The starting design was a 122-residue nanobody that sat with all three CDR loops against a VOC domain-containing protein, covering part of a helix and the loop and strand that follow it. All the structures and outcomes described here were computed from predictions of the interface, and none was measured.

Target sequence: MRNEGETPVFRYAHTNIVARDSERLIRFYKEVFHCKSIGETRDLRGPWLDELTGLSGAHITGEHLCLPGYGDDHPTLEIFSYDDMAERGERRVNSCGLAHLAFEVDDVEETLDRVLKAGGCQVGRVVAAEYPGRRAVFVYAGDPEGNIIELQSWRKTDTK

Starting binder sequence: EVQLVESGGGLVQPGGSLRLSCAASGFPFGGYQMSWVRQAPGKGLEWVADIQHNGGIKYYVDSVKGRFTISRDNAKKSLYLQMNSLRAEDTAVYYCARGLITSGDEIYVKHRGQGTLVTVSS

Modelled complex:
């Protein structure tokens, strides 16, 4: 017998960043993108975490952040540090794997300036693209730990 | 607050060389992509070269490829343009630029200095 009308419920929960300095990186996303902490600061350790991660002696600290433009629930940006972290190499826009986060913002140039003043970097040129009835502006940037961020903005254009 | 000061221009014969410098202050220079743009007499701004914040990737307009080299020293907050094999058509005021924006074939520059004149003449 099958349940008529039932549909599996899926939802995107979060993206995680492992940071060398989660406190600083959390502050960056709060200041630049108006992310807000959700729940309590995490301080996780114990045999259950070792089993979950496959590590020995794992200890995680950090927070979940609400993303702008959504409610007080999901999706979140989760930023954690481990006491003992693996090193990673340079991240480029075309590196394999999870590549970048993207934020739609009111003004790309203004937001880029805030990114840079907060310790980020500019990866490429700011580019405007023209579409029928609207204009987009894009740039790739990096946060203070070199994670790639795309900034984008959209506006309607006056065709007269 | 944001200041860009160009230097190193002058009069040079065709085939000669010049090295332009730009001293930057009032902003975190090492995080910004930087550019050189130029303006020939009676003409609009022309993009010349870009350099990524860490000096990794450099781009040049076709007319200067192989002759010009952009570089930067983030410790000294300085941008450079080495210009070799100069031609009469390179005559222009050269500007150090931050905040280059492109839209199709058009360019816009948010911040630039007062410029340094390069004259290539026999």
């Amino acid at each position: 017998m099958r349940n008529e009308g039932e549909t599996p419920v899926f939802r995107y929960a979060h993206t995680n960043i492992v940071a060398r300095d989660s406190e600083r990186l959390i502050r960056f996303y709060k200041e630049v993108f108006h992310c807000k902490s959700i729940g309590e600061t995490r301080d996780l350790r114990g045999p259950w975490l070792d089993e979950l991660t496959g590590l020995s002696g794992a200890h995680i600290t950090g927070e979940h952040l609400c993303l702008p433009g959504y409610g007080d629930d999901h999706p979140t940006l989760e930023i954690f540090s481990y006491d003992d972290m693996a090193e990673r190499g340079e991240r480029r826009v075309n590196s394999c794997g999870l590549a970048h986060l993207a934020f739609e913002v009111d003004d790309v140039e203004e937001t880029l300036d805030r990114v840079l003043k907060a310790g980020g970097c500019q990866v490429g040129r700011v580019v405007a693209a023209e579409y029928p009835g609207r204009r987009a502006v894009f740039v790739y940037a990096g946060d203070p730990e070199g994670n790639i961020i795309e900034l984008q903005s959209w506006r309607k254009t006056d065709t007269k | 607050e944001v200041q860009l000061v160009e230097s190193g221009g002058g009069l040079v014969q065709p085939g000669g060389s010049l090295r332009l410098s730009c001293a930057a202050s009032g902003f975190p220079f090492g995080g910004y992509q930087m550019s050189w743009v130029r303006q020939a007499p009676g003409k609009g701004l022309e993009w010349v070269a870009d350099i990524q914040h860490n000096g990794g990737i450099k781009y040049y307009v076709d007319s200067v490829k192989g002759r010009f080299t952009i570089s930067r020293d983030n410790a000294k907050k300085s941008l450079y343009l080495q210009m070799n094999s100069l031609r009469a058509e390179d005559t222009a005021v050269y500007y150090c630029a931050r905040g280059l924006i492109t839209s199709g074939d058009e360019i816009y520059v948010k911040h630039r200095g007062q410029g340094t004149l390069v004259t290539v003449s026999s």

Residues are numbered sequentially along each chain, without an antibody numbering scheme. The binder's W47, D50, L100, T102 and Q33 gathered around R125 in the target loop, while its G31, Q33, Q52 and H53 lined the preceding stretch, C121 to G124. Binder residues Y32 and R98 met D113 on the target helix, and I101 and T102 lay along the target strand. This design was the first incumbent, the best so far, and each edit was made on the incumbent of the moment.

The first step was D50Y in CDR2, where the aspartate formed a salt bridge with target R125. The model suggested that the edit left affinity far lower than before. The variant could not be placed reliably on the target, but a likely cause was the loss of the negative charge facing the arginine.

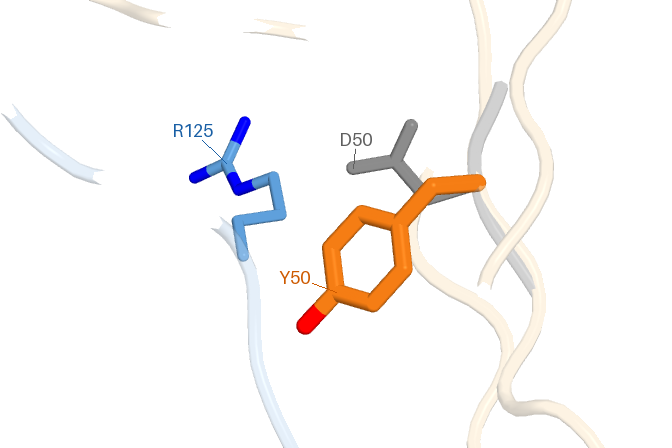
D50Y is shown beside target R125, with the old side chain in gray, the new one in orange and the target in blue. In every panel, a dashed line is a polar contact in that particular model; the text follows the consensus of the predictions, so the two can differ.

T102F changed a CDR3 threonine that rested against target R125 and shared backbone hydrogen bonds with V126 and A128. For this variant, the predicted association was disfavored relative to the incumbent. Its pose was uncertain. Threonine suits an extended backbone, and a bulky ring may have disturbed the pairing with the target strand.

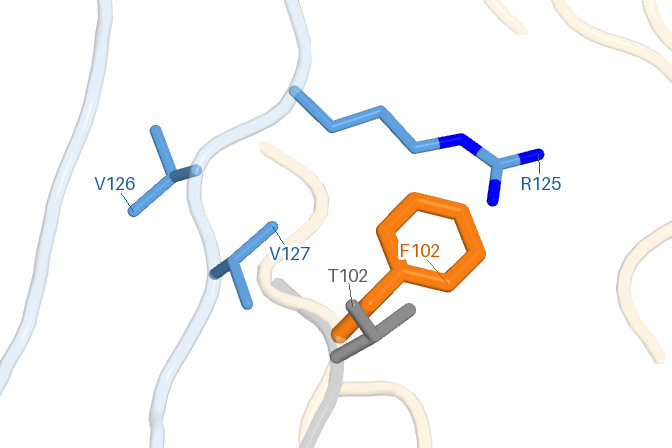
T102F is shown with target R125, V126 and V127.

G31V added a branched side chain to a CDR1 glycine whose backbone hydrogen-bonded to that of target Q122. According to the prediction, the edit made the binder far worse at holding the target. No dependable arrangement emerged. The position may have had little room for a side chain, or needed a backbone shape that glycine adopts most easily.

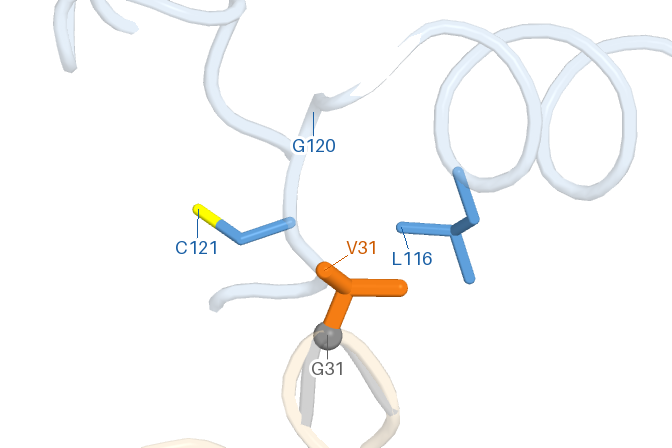
G31V is laid onto the earlier design's pose, with target L116, G120 and C121.

I101P replaced a CDR3 isoleucine that lay against target E109 and V126. What it produced in the model was much weaker binding. The new contacts could not be trusted, but proline probably gave up the isoleucine's packing and constrained the backbone just beside the strand pairing made by binder T102.

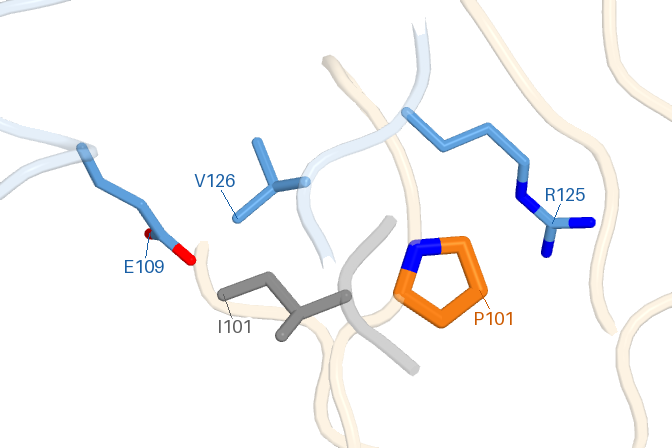
I101P is shown with target E109, R125 and V126.

Q33S shortened a CDR1 glutamine that touched target Q122, G124 and R125. Its backbone hydrogen-bonded to Q122, and its side chain to the backbone of R125. From what the model said, the edit likely diminished binding greatly. The complex was poorly defined, and serine may have been too short to cover this part of the target loop.

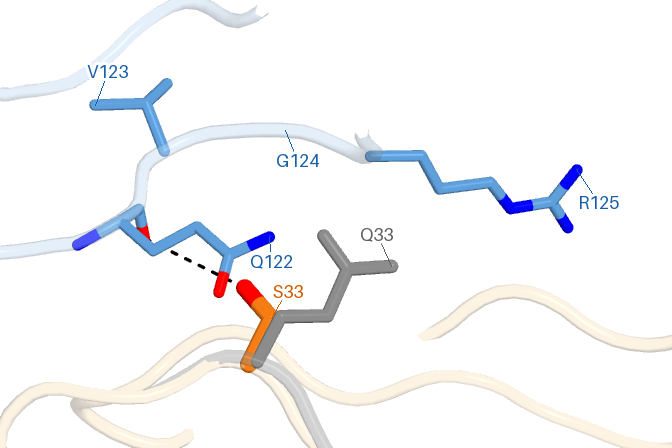
Q33S is shown with target Q122 through R125.

D50Q put a neutral amide in place of the acid paired with target R125. Computationally, this binder bound very unfavorably compared with the incumbent. It had no reliable pose. Glutamine and tyrosine can both form hydrogen bonds, so their shared result suggested that the charge mattered, perhaps along with aspartate's compact size.

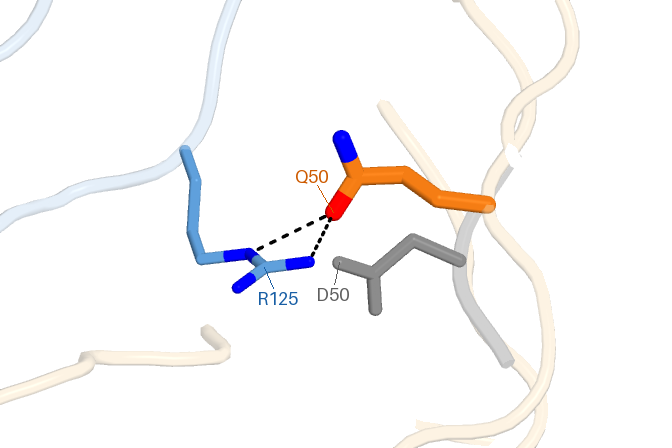
D50Q is shown with target R125.

Q52F replaced a CDR2 glutamine whose side chain hydrogen-bonded to the backbone of target V123. The model suggested that affinity fell far below the incumbent's. Where the ring would sit remained unclear, but phenylalanine cannot supply that bond and may have left a polar backbone group without a partner.

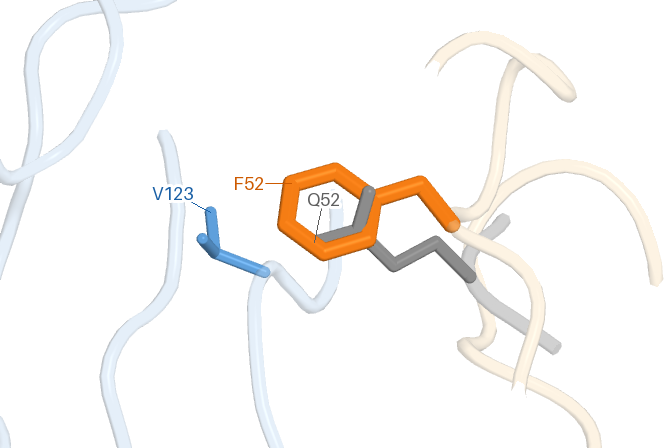
Q52F is shown with target V123.

Y32T changed a CDR1 tyrosine that hydrogen-bonded to D113 and leaned on L116 in the target helix. For the binder carrying it, the predicted association was strongly favored over the incumbent. The threonine only grazed target L116 and Q122. Elsewhere, binder P28 settled against L116 and binder T102 gained a hydrogen bond to target R125, while Q33 and T102 lost their packing with that arginine. Removing the large ring plausibly let the binder seat itself better. The Y32T design became the incumbent.

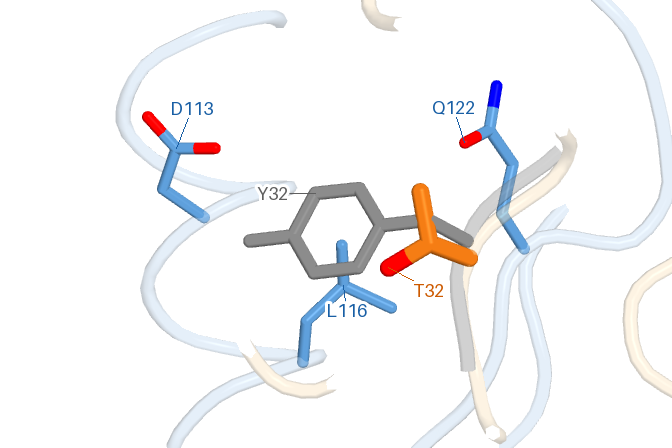
Y32T is shown with target D113, L116 and Q122.

On that background, G31S gave a small polar side chain to the glycine paired with the backbone of target Q122. According to the prediction, the binder became much worse at holding the target. Serine kept the backbone bond, touched target C121 and hydrogen-bonded to the backbone of G120. However, binder Q33 lost its bond to Q122, and binder T102 went from hydrogen-bonding with target R125 to simply resting against it. Even a small side chain seemed to shift its neighbors at a cost greater than its own gains.

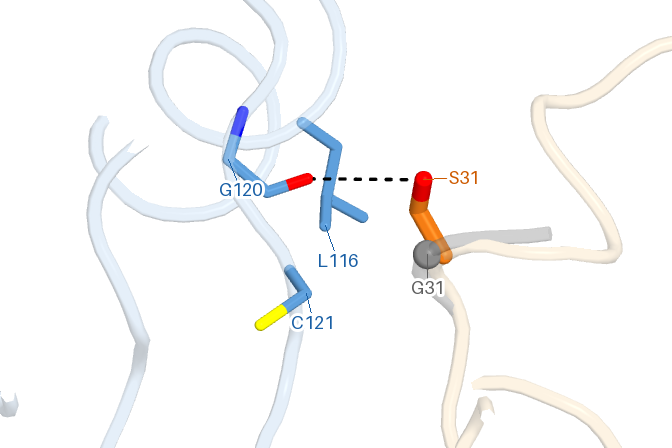
G31S is shown with target L116, G120 and C121.

The next step, L100W, enlarged the CDR3 leucine that lay against target R125. What the edit produced was far weaker predicted binding. The variant found no convincing position, perhaps because the indole was too large for the crowded space around the arginine.

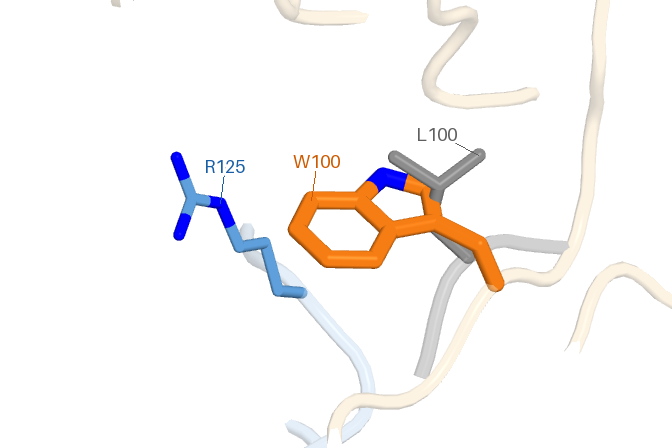
L100W is shown with target R125.

I101H placed a polar ring where isoleucine contacted target E109 and V126. From what the model said, the edit likely diminished binding. Histidine stayed against V126 and formed a hydrogen bond to E109, so the contacts alone did not explain the loss. A flexible aliphatic side chain may simply have fitted the valine better.

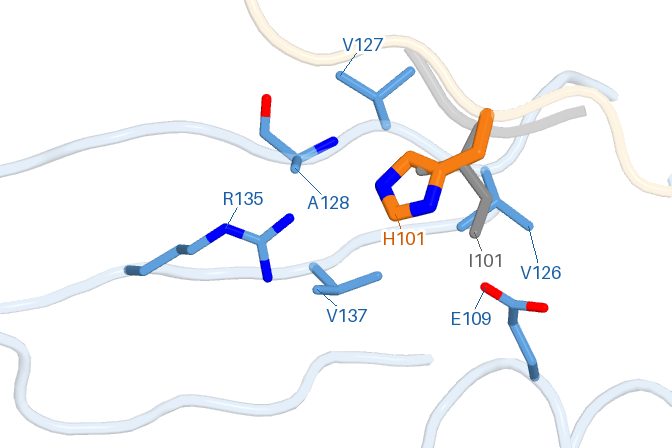
I101H is shown with target E109, V126, V127, A128, R135 and V137.

L100D introduced an acid where the leucine flanked target R125. Computationally, this binder bound far less favorably than the incumbent. The aspartate did form a salt bridge with R125, and binder I101 reached target A128, but binder T102 traded its hydrogen bond to R125 for plain contact. With binder D50 already paired to the arginine, another acid may not have repaid the cost of shedding its water and losing the leucine's nonpolar surface.

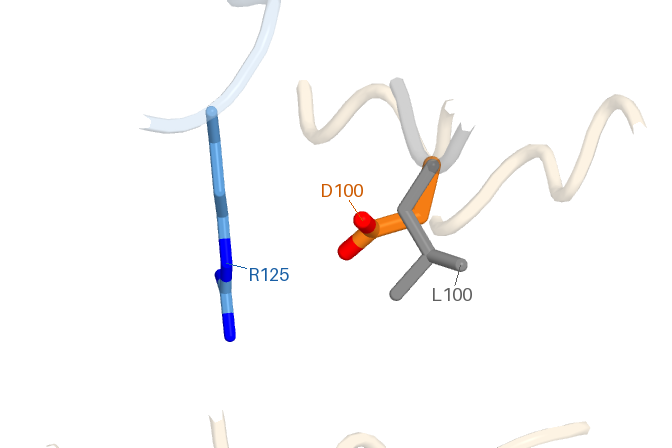
L100D is shown with target R125.

In the following step, G31L placed leucine at the glycine bonded to the backbone of target Q122. The model suggested that this left affinity much lower than before. No trustworthy pose resulted. As with valine and serine, the simplest reading was that this site tolerated side chains poorly.

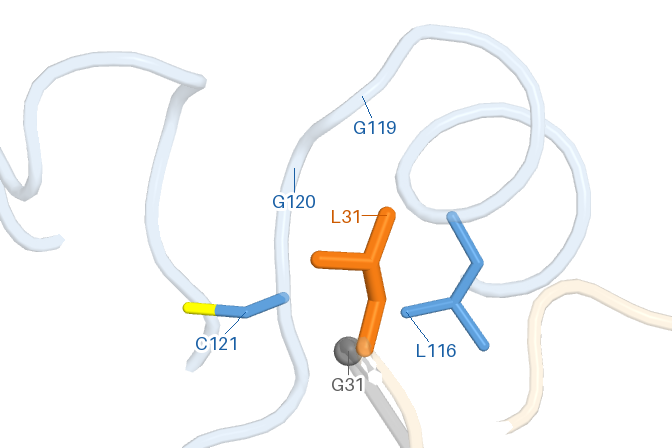
G31L is shown with target L116, G119, G120 and C121.

L100Q put a neutral polar side chain where the leucine met target R125. The predicted association was heavily disfavored relative to the incumbent. Glutamine still lay against the arginine, and binder Q33 regained its packing there, so the contacts offered no clear cause. Taken together, the edits at this position pointed to a need for nonpolar character at about leucine's size.

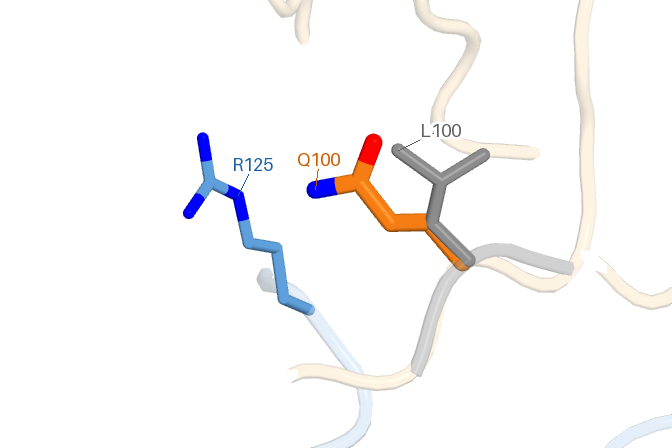
L100Q is shown with target R125.

Q33L replaced the glutamine that, in the incumbent, lay over target Q122 and G124 and hydrogen-bonded to Q122 and the backbone of R125. According to the prediction, the edit made the binder better at holding the target. Leucine kept the packing and the bond from its own backbone to Q122, while giving up the bond to R125. Set beside Q33S, this suggested that covering the loop mattered more than side-chain polarity. The edit was kept.

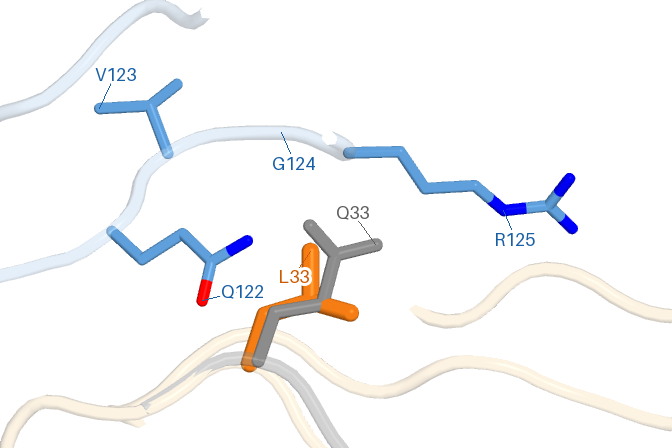
Q33L is shown with target Q122 through R125.

The best design overall carried Y32T and Q33L. It was predicted to bind far better than the starting design, with a confidently modelled interface.

Final binder sequence: EVQLVESGGGLVQPGGSLRLSCAASGFPFGGTLMSWVRQAPGKGLEWVADIQHNGGIKYYVDSVKGRFTISRDNAKKSLYLQMNSLRAEDTAVYYCARGLITSGDEIYVKHRGQGTLVTVSS

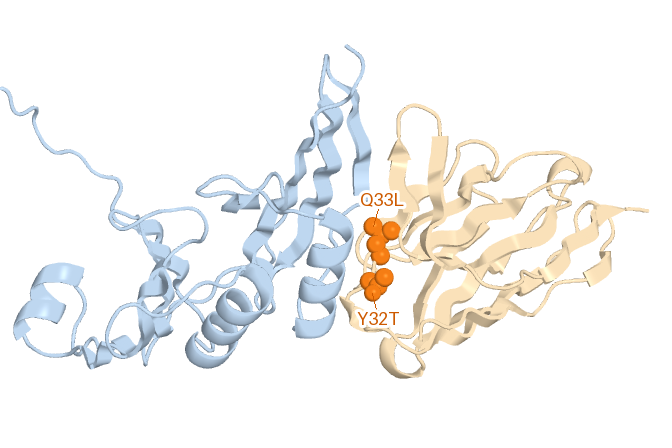
The whole final complex is shown with the target in pale blue, the binder in pale orange and the side chains changed by Y32T and Q33L as orange spheres.

The predictions favored a binder that surrounds target R125 with an aspartate at position 50, nonpolar surfaces from W47 and L100, and a hydrogen bond from T102. Along the target loop, they favored glycine at binder position 31, leucine at 33 and a hydrogen-bonding glutamine at 52, with H53 against target C121. At the target strand, they preferred an aliphatic residue at binder position 101 and threonine at 102, its backbone paired with target V126 and A128. At the helix, a small residue at binder position 32 went with P28 lying against target L116 and K117, while binder R98 and K110 formed salt bridges with target D113. The predictions disfavored adding a side chain at 31, shrinking 33 to serine, removing the charge at 50, placing aromatic rings at 52, 100 or 102, putting polar residues at 100 or 101, and introducing proline at 101.